Biochemist: Which surface of the target, an archaeal methyltransferase small domain-containing protein, does the binder cover? These are the starting sequences.

Target: MYYRVEEDTLFLLDHVRPRGRILEIGAGSGYISFSLARMGYDVTATDIDDDAIEHMKDVVEREKIDVRVIKSDLFDDVDGEFDTIIFNPPYLPGDADEDVAIYGGREGEEVIYRFLKDAYAHLKNEGSIFIILSSYNNVERMKERFNNYEFRMLDRKNFFFHSIYVYELKKR

Starting minibinder: SDPAVRHAQRQLRTIRLHERYNVKQQRKAGASDEELDELRRKFEAVKSEIRAELERAEEAARRR

Backbone model:
């Protein structure tokens, strides 16, 4: 049994049902955003990391892909509402080496909680969020805390050490 | 540097983080030493495969 670093990105892309204006939070390499833009979707890609932003802008220039690339901490520099919001949050909880804030906080969910709190105002009433969650998260508590969303699991993948899930969230 | 080498290095780093986290959580949950050893052996099998991949990528990068 083996694990691949890109597994969650591919898993998420396979289940996104894109519609209308699309926002990807934490786009990283831009793989999902660029794939969707090449299909003709209206895509804005964000990331907090300067290196990710520079990389994505370089790809946009070189390949002439129509994606708006914005540096932002989650929604801090994002304006407007979207029909589709995509987020693959940090995959490991806490303090593996040093930077708790990058790894989703002390309990591994702080970044996800900030995302869900702010995403509500940026999601159109009929819009959808597509997000990776995992067996490292307490999804049941998350549903209780954020009962302003309906959570629907679209699919899951199991590894011997954890599972990943794709969820679709809609406004309740 | 070489994309295949960087890919294998990322895989090794990532799987080590998963191992550390899972061993810590299973110990907290009361796993026995035998259960922890079994978990470590499963991770070692994965790491061994990634190390073999890394070694092949490094060799290929040295050849021209």
């Amino acid at each position: 049994m083996y694990y691949r670093v890109e597994e969650d990105t591919l898993f998420l892309l396979d289940h996104v049902r894109p519609r209308g204006r699309i926002l990807e939070i934490g786009a990283g390499s831009g793989y999902i955003s660029f794939s969707l833009a090449r299909m003709g979707y209206d895509v804005t890609a964000t990331d907090i990391d300067d290196d990710a932003i520079e990389h994505m802008k370089d790809v946009v220039e070189r390949e002439k892909i129509d994606v708006r690339v914005i540096k932002s901490d989650l929604f801090d520099d994002v304006d407007g509402e979207f029909d589709t919001i995509i987020f693959n949050p940090p995959y490991l909880p806490g303090d593996a080496d040093e930077d708790v804030a990058i790894y989703g906080g002390r309990e591994g969910e702080e970044v996800i909680y900030r995302f869900l709190k702010d995403a509500y105002a940026h999601l159109k009433n009929e819009g959808s969020i597509f997000i990776i969650l995992s067996s490292y998260n307490n999804v049941e508590r998350m549903k209780e805390r954020f009962n302003n969303y309906e959570f629907r699991m679209l699919d899951r993948k199991n590894f011997f050490f954890h599972s990943i899930y794709v969820y679709e969230l809609k406004k309740r | 540097s070489d994309p295949a080498v960087r890919h294998a290095q990322r895989q090794l780093r990532t799987i080590r983080l998963h191992e550390r986290y899972n061993v810590k959580q299973q110990r907290k949950a009361g796993a026995s030493d035998e259960e922890l050893d079994e978990l470590r052996r499963k991770f070692e099998a994965v790491k061994s495969e990634i190390r073999a991949e890394l070694e092949r990528a490094e060799e290929a990068a040295r050849r021209r």

Structural biologist: It covers a patch made mostly of loops and rich in aromatic side chains. Binder helix 1 runs past the target's Tyr3, Val5 and Glu6 toward Leu92, Pro93, Tyr136 and Phe161, while helix 2 lies against the target's Tyr2, Phe160 and Phe161. All the structures and binding outcomes here are computed predictions, not assay measurements.

Biochemist: What happens with H18Y/R20F, both in helix 1?

Structural biologist: That variant ranks worse than the start. Binder His18 normally nestles among the target's Tyr3, Leu92, Tyr136, Phe161 and His162 and hydrogen-bonds to Tyr136, whereas binder Arg20 only grazes target Ala96. The variant has no reliable placement. Tyrosine may be too large for the histidine's niche, but the two replacements cannot be separated.

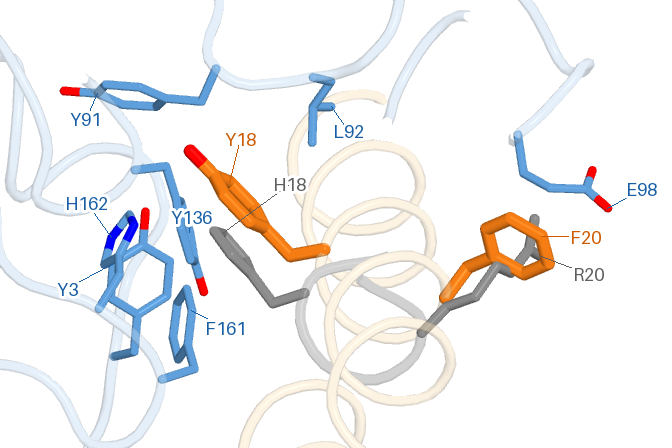
H18Y/R20F near target Tyr3, Leu92, Tyr136 and Phe161, with old side chains gray, new ones orange and target residues blue. Here and below, any dashes link polar atoms that lie close in one sampled model; some don't hold up in repeat predictions, and the text doesn't count them.

Biochemist: And I15T/F43Y, one in each helix?

Structural biologist: The calculation disfavors it, and again the binder's position is uncertain. In the start, binder Ile15 touches target Phe161, and binder Phe43 meets both Phe160 and Phe161. Each replacement brings a hydroxyl to that oily patch, where burying it could be costly.

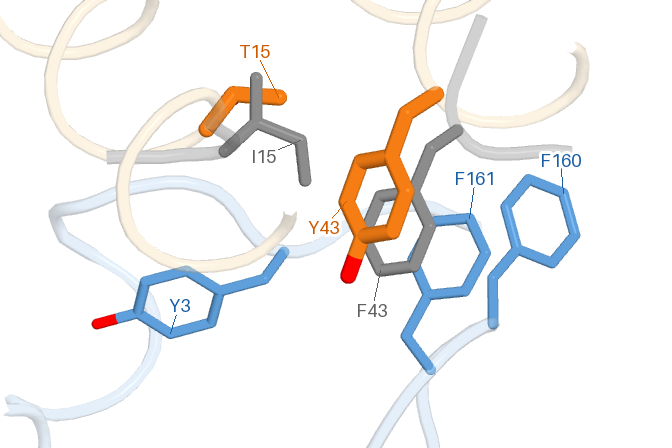
I15T/F43Y beside target Tyr3, Phe160 and Phe161.

Biochemist: How does K42R/V46I in helix 2 fare?

Structural biologist: It ranks about level, so the start remains the working design. Binder Arg42 rests on target Phe160 as the lysine did, while Ile46 keeps the valine's contact with target Tyr2 but loses Phe160. Binder Gln11 gains a hydrogen bond to the backbone of target Val5, and binder His18 leaves target Tyr3. Gains and losses seem to cancel.

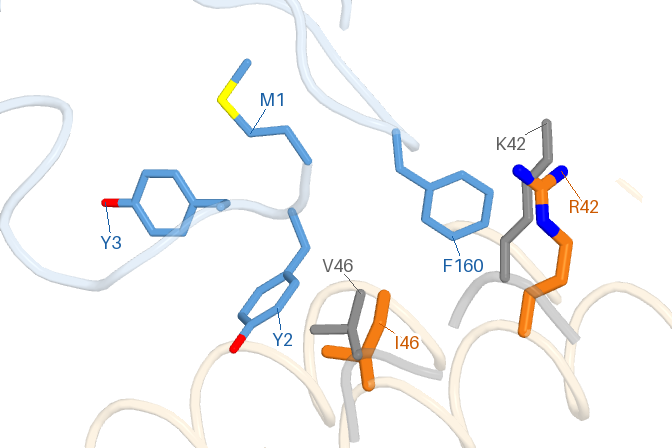
K42R/V46I with target Tyr2, Tyr3 and Phe160.

Biochemist: What about two methionines, I15M/L17M?

Structural biologist: The ranking hardly moves. Binder Met15 holds target Phe161 and adds Tyr3, and Met17 reaches target Ile102 and Tyr103, where the leucine merely brushed Leu92. However, binder Arg10 loses its salt bridge to target Glu6. Flexible nonpolar chains appear tolerated here without a net benefit.

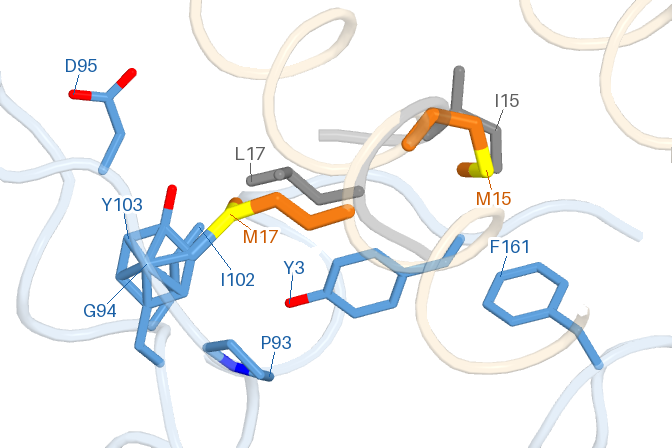
I15M/L17M among target Tyr3, Ile102, Tyr103 and Phe161.

Biochemist: What does L39E/E49G do in helix 2?

Structural biologist: It ranks worse. Binder Leu39 sits against target Phe160, which the glutamate scarcely reaches. Binder position 49 only skims target Tyr2 with either residue. A carboxylate is a poor partner for a phenyl ring and glycine tends to loosen helices, so either could be responsible.

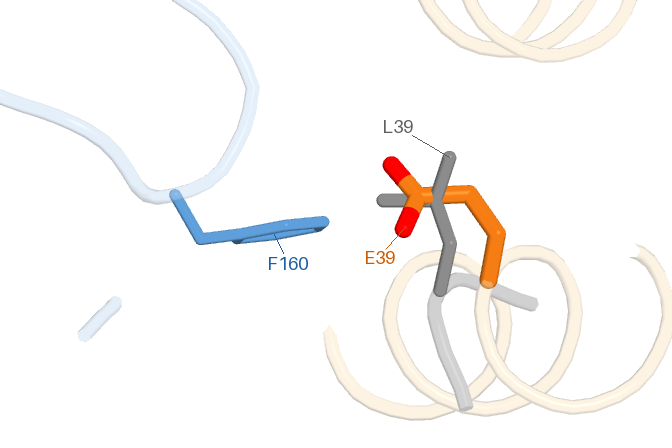
L39E next to target Phe160.

Biochemist: How about T14R/I50F?

Structural biologist: This pair is favored and becomes the working design. Binder Thr14 simply leaned on target Tyr3. Arg14 keeps that contact, hydrogen-bonds to Tyr3 and forms a salt bridge with target Asp8. Binder Phe50 lightly touches target Tyr3 and Arg4, where isoleucine had no lasting partner. Binder Glu53 also pairs with target Arg4, while the bridge from binder Arg10 to target Glu6 goes. Arginine's reach and charge offer a plausible explanation, though Phe50 may contribute.

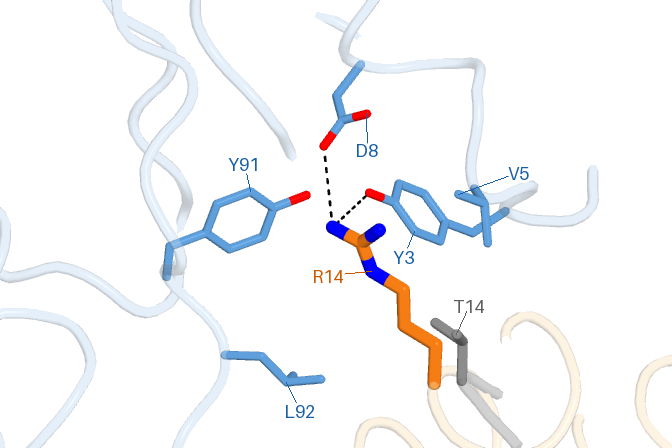
T14R with target Tyr3, Val5 and Asp8.

Biochemist: On that background, what does R10L do?

Structural biologist: It makes no real difference to the ranking and is not kept. Binder Arg10 now makes only glancing contact with target Val5, and leucine settles against it. That nonpolar match apparently adds little.

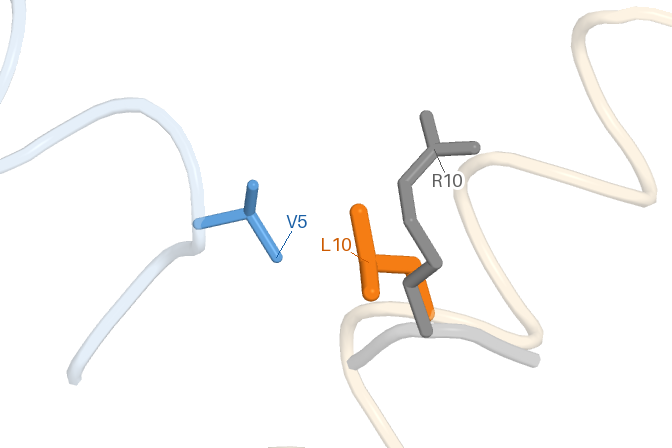
R10L beside target Val5.

Biochemist: And Q11L/R14A?

Structural biologist: That ranks far worse. Binder Gln11 had rested on target Val5, and alanine cannot supply Arg14's hydrogen bond to target Tyr3 or its salt bridge to Asp8. No dependable binding geometry emerges. Losing the arginine is a likely cause, but Leu11 is not cleared.

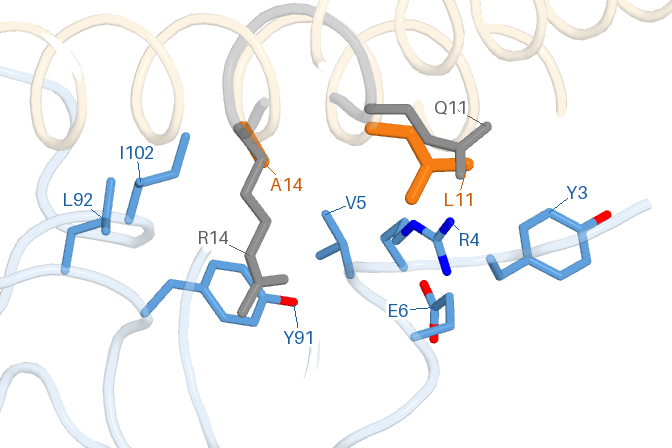
Q11L/R14A near target Tyr3, Arg4, Val5 and Glu6.

Biochemist: What happens with R14K/L39E?

Structural biologist: It is disfavored. Binder Lys14 touches target Tyr3 and Val5, but loses the hydrogen bond and pairs with target Asp95 instead of Asp8. Binder Glu39 leaves target Phe160, as do binder Phe43 and Val46. Lysine may be an imperfect substitute for arginine, although Glu39 appears in both this and an earlier disfavored variant and could explain the drop.

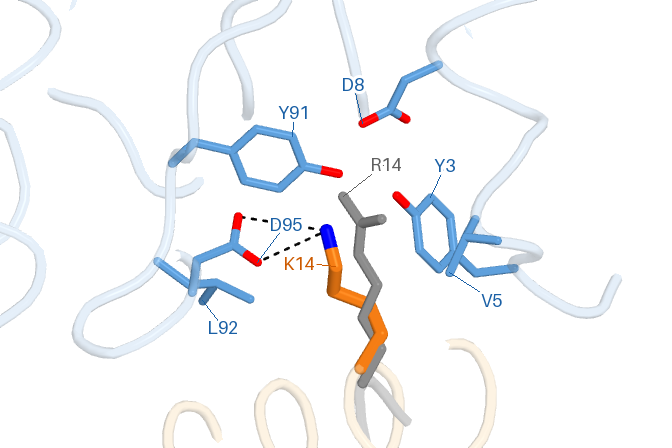
R14K with target Tyr3, Val5, Asp8 and Asp95.

Biochemist: What about R10E/I15K, both in helix 1?

Structural biologist: The calculation strongly disfavors it and cannot place the binder with confidence. Binder Arg10 had only grazed target Val5, but Ile15 lay against target Phe161. I suspect a charge suits that aromatic patch badly, which fits methionine being tolerated and the threonine variant ranking worse. Glu10 might also be repelled by nearby target acids.

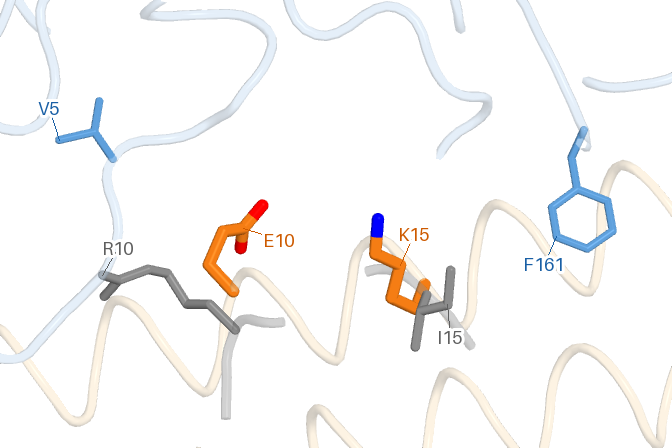
R10E/I15K beside target Val5 and Phe161.

Biochemist: How does L17D/R20Y compare?

Structural biologist: It comes out about even, so the working design stands. Binder Asp17 trades leucine's contact with target Leu92 for a hydrogen bond to Tyr91, which binder Arg14 and His18 now also touch, while binder Leu39 slips off target Phe160. Neither arginine nor tyrosine at binder position 20 has a steady partner. Position 17 seems not to require a hydrophobic side chain.

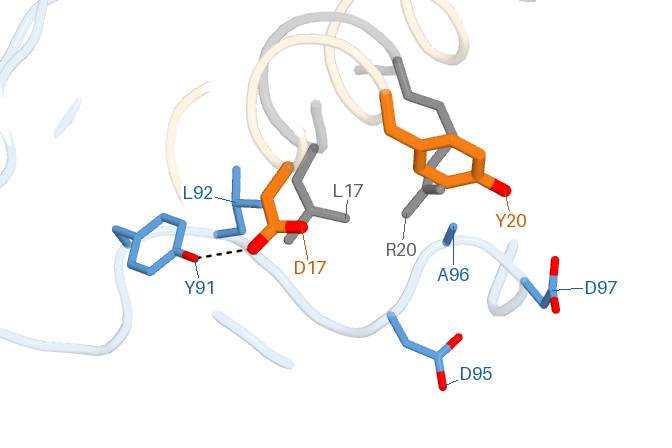
L17D/R20Y near target Tyr91, Leu92 and Asp95.

Biochemist: And V46A/E53R in helix 2?

Structural biologist: That variant ranks worse. Binder Ala46 no longer reaches target Tyr2 and Phe160, and Arg53 gives up the glutamate's salt bridge to target Arg4. The binder shifts, with its Arg14 leaving target Tyr3 and pairing with Glu6. Both replacements remove a hold on the target, so either may drive the loss.

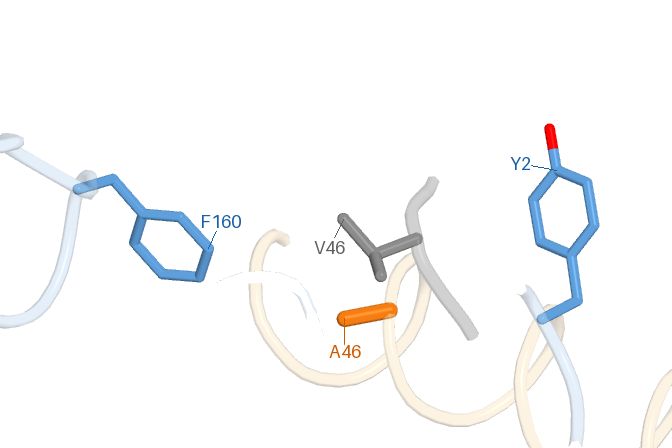
V46A with target Tyr2 and Phe160.

Biochemist: What comes of R20F/E49R?

Structural biologist: It ranks much worse, with no trustworthy model of the complex. Binder Arg20 had no consistent contact, and Glu49 lay against target Tyr2. Those contacts do not explain so large a drop. Phe20 recurs from an earlier disfavored variant, yet the similar tyrosine was tolerated.

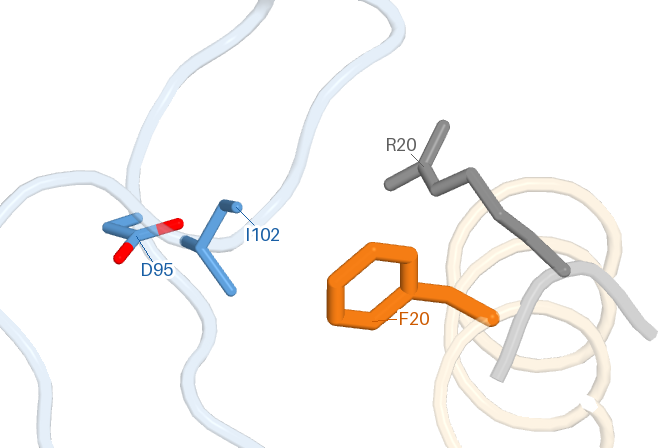
R20F near target Asp95 and Ile102.

Biochemist: How about L17F/R20S?

Structural biologist: The calculation disfavors it. Binder Phe17 meets target Tyr103 in place of Leu92, and Ser20, like the arginine, has no stable partner. The binder moves, and its Arg14 loses both its packing and its hydrogen bond with target Tyr3. A rigid, bulky ring may be awkward at 17, though the serine could also matter.

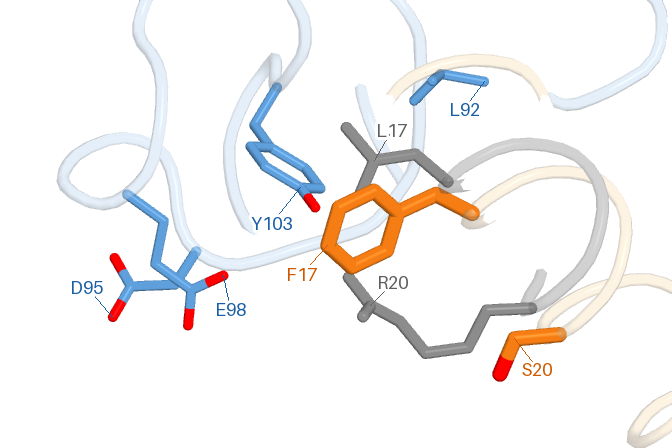
L17F/R20S with target Leu92, Asp95 and Tyr103.

Biochemist: What does L17A do by itself?

Structural biologist: It ranks better and joins the working design. Binder Ala17 touches target Tyr103 rather than Leu92, and the binder repositions. Its Pro3 now meets target His55 and its Arg6 forms a salt bridge with target Asp51. In exchange, binder Arg14 stops leaning on target Tyr3 and binder Glu53 releases target Arg4. Phenylalanine also reached Tyr103, so that contact alone is unlikely to be the reason. A methyl group probably lets the helix seat itself in a way the larger side chains do not.

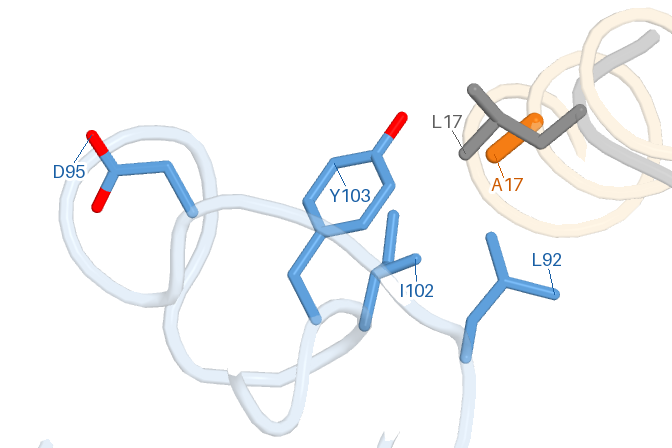
L17A among target Leu92, Ile102 and Tyr103.

Biochemist: From there, what about R10L/L39Y?

Structural biologist: The pair is favored and is carried forward. In the shifted arrangement, binder Arg10 touches target Ala101 and bridges to Asp49. Leucine gives up the bridge but fits against both Ala101 and Ile102. Binder Tyr39 lies on target Phe160 as leucine did, perhaps offering a broader, aromatic face. R10L made no difference earlier, but its surroundings have changed, so Tyr39 cannot take sole credit.

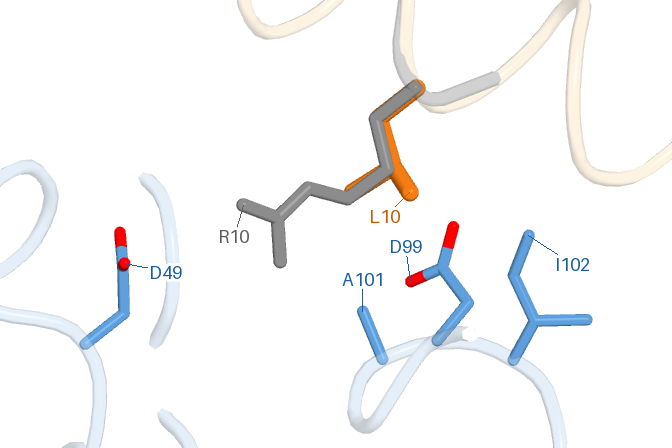
R10L with target Asp49, Asp99, Ala101 and Ile102.

Biochemist: And H7E/Y39L?

Structural biologist: It ranks worse. Binder His7 lies against target Glu6 and hydrogen-bonds to it, whereas Glu7 only brushes target Val5. Binder Leu39 still contacts target Phe160, while binder Leu10 moves from target Ala101 to Val5. Repulsion between the two glutamates is plausible, but removing the tyrosine may cost something too.

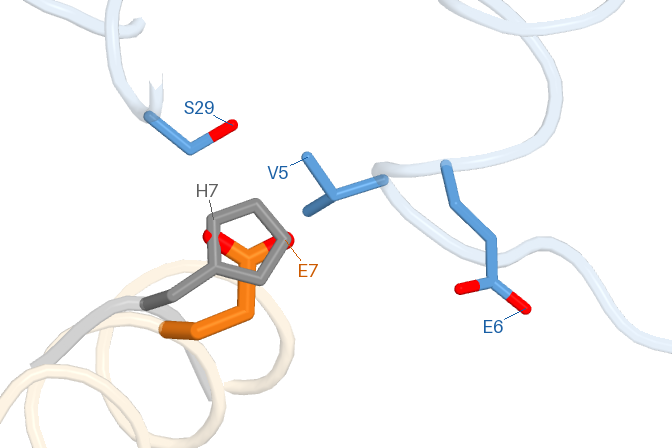
H7E near target Val5, Glu6 and Ser29.

Biochemist: Which design is best overall?

Structural biologist: The one carrying R10L/T14R/L17A/L39Y/I50F. It ranks far better than the start, and its interface is predicted with confidence.

Final sequence: SDPAVRHAQLQLRRIRAHERYNVKQQRKAGASDEELDEYRRKFEAVKSEFRAELERAEEAARRR

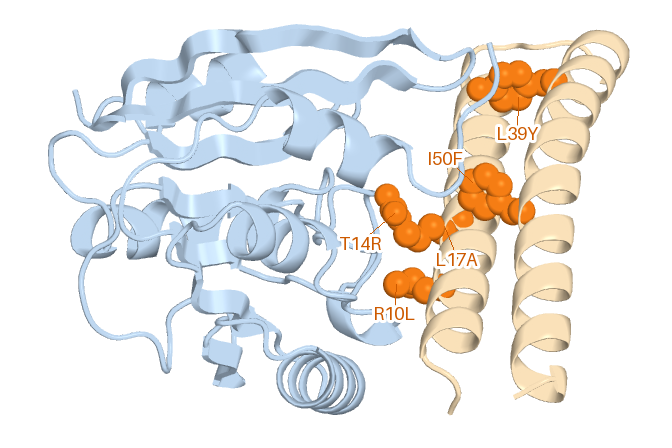
The whole final complex, with the target pale blue, the binder pale orange and side chains that differ from the start as orange spheres.

Biochemist: So what does this target want from a binder?

Structural biologist: The predictions favor nonpolar cover for its aromatic loops. Binder Ile15 and Phe43 meet target Phe161, while binder Tyr39, Phe43, Val46 and the chain of Lys42 surround target Phe160. Binder Val46 also covers target Tyr2, and binder Phe50 lies along target Tyr3, Arg4 and Val5.

Along helix 1, they favor leucine at 10 against target Ala101 and Ile102, and a small residue at 17 facing target Tyr103. Polar groups need matching partners: binder His7 with target Glu6, binder Arg13 with target Asp99, binder Arg14 with target Asp8, and binder His18 and Asn22 with target Tyr136.

They argue against acids at binder positions 7 and 39, polar or charged residues at 15, larger rings at 17 and 18, and trimming 14 or 46 to alanine. Those cautions come from paired replacements, so they are less certain than the predicted benefit of alanine at 17, which shows up in a variant of its own.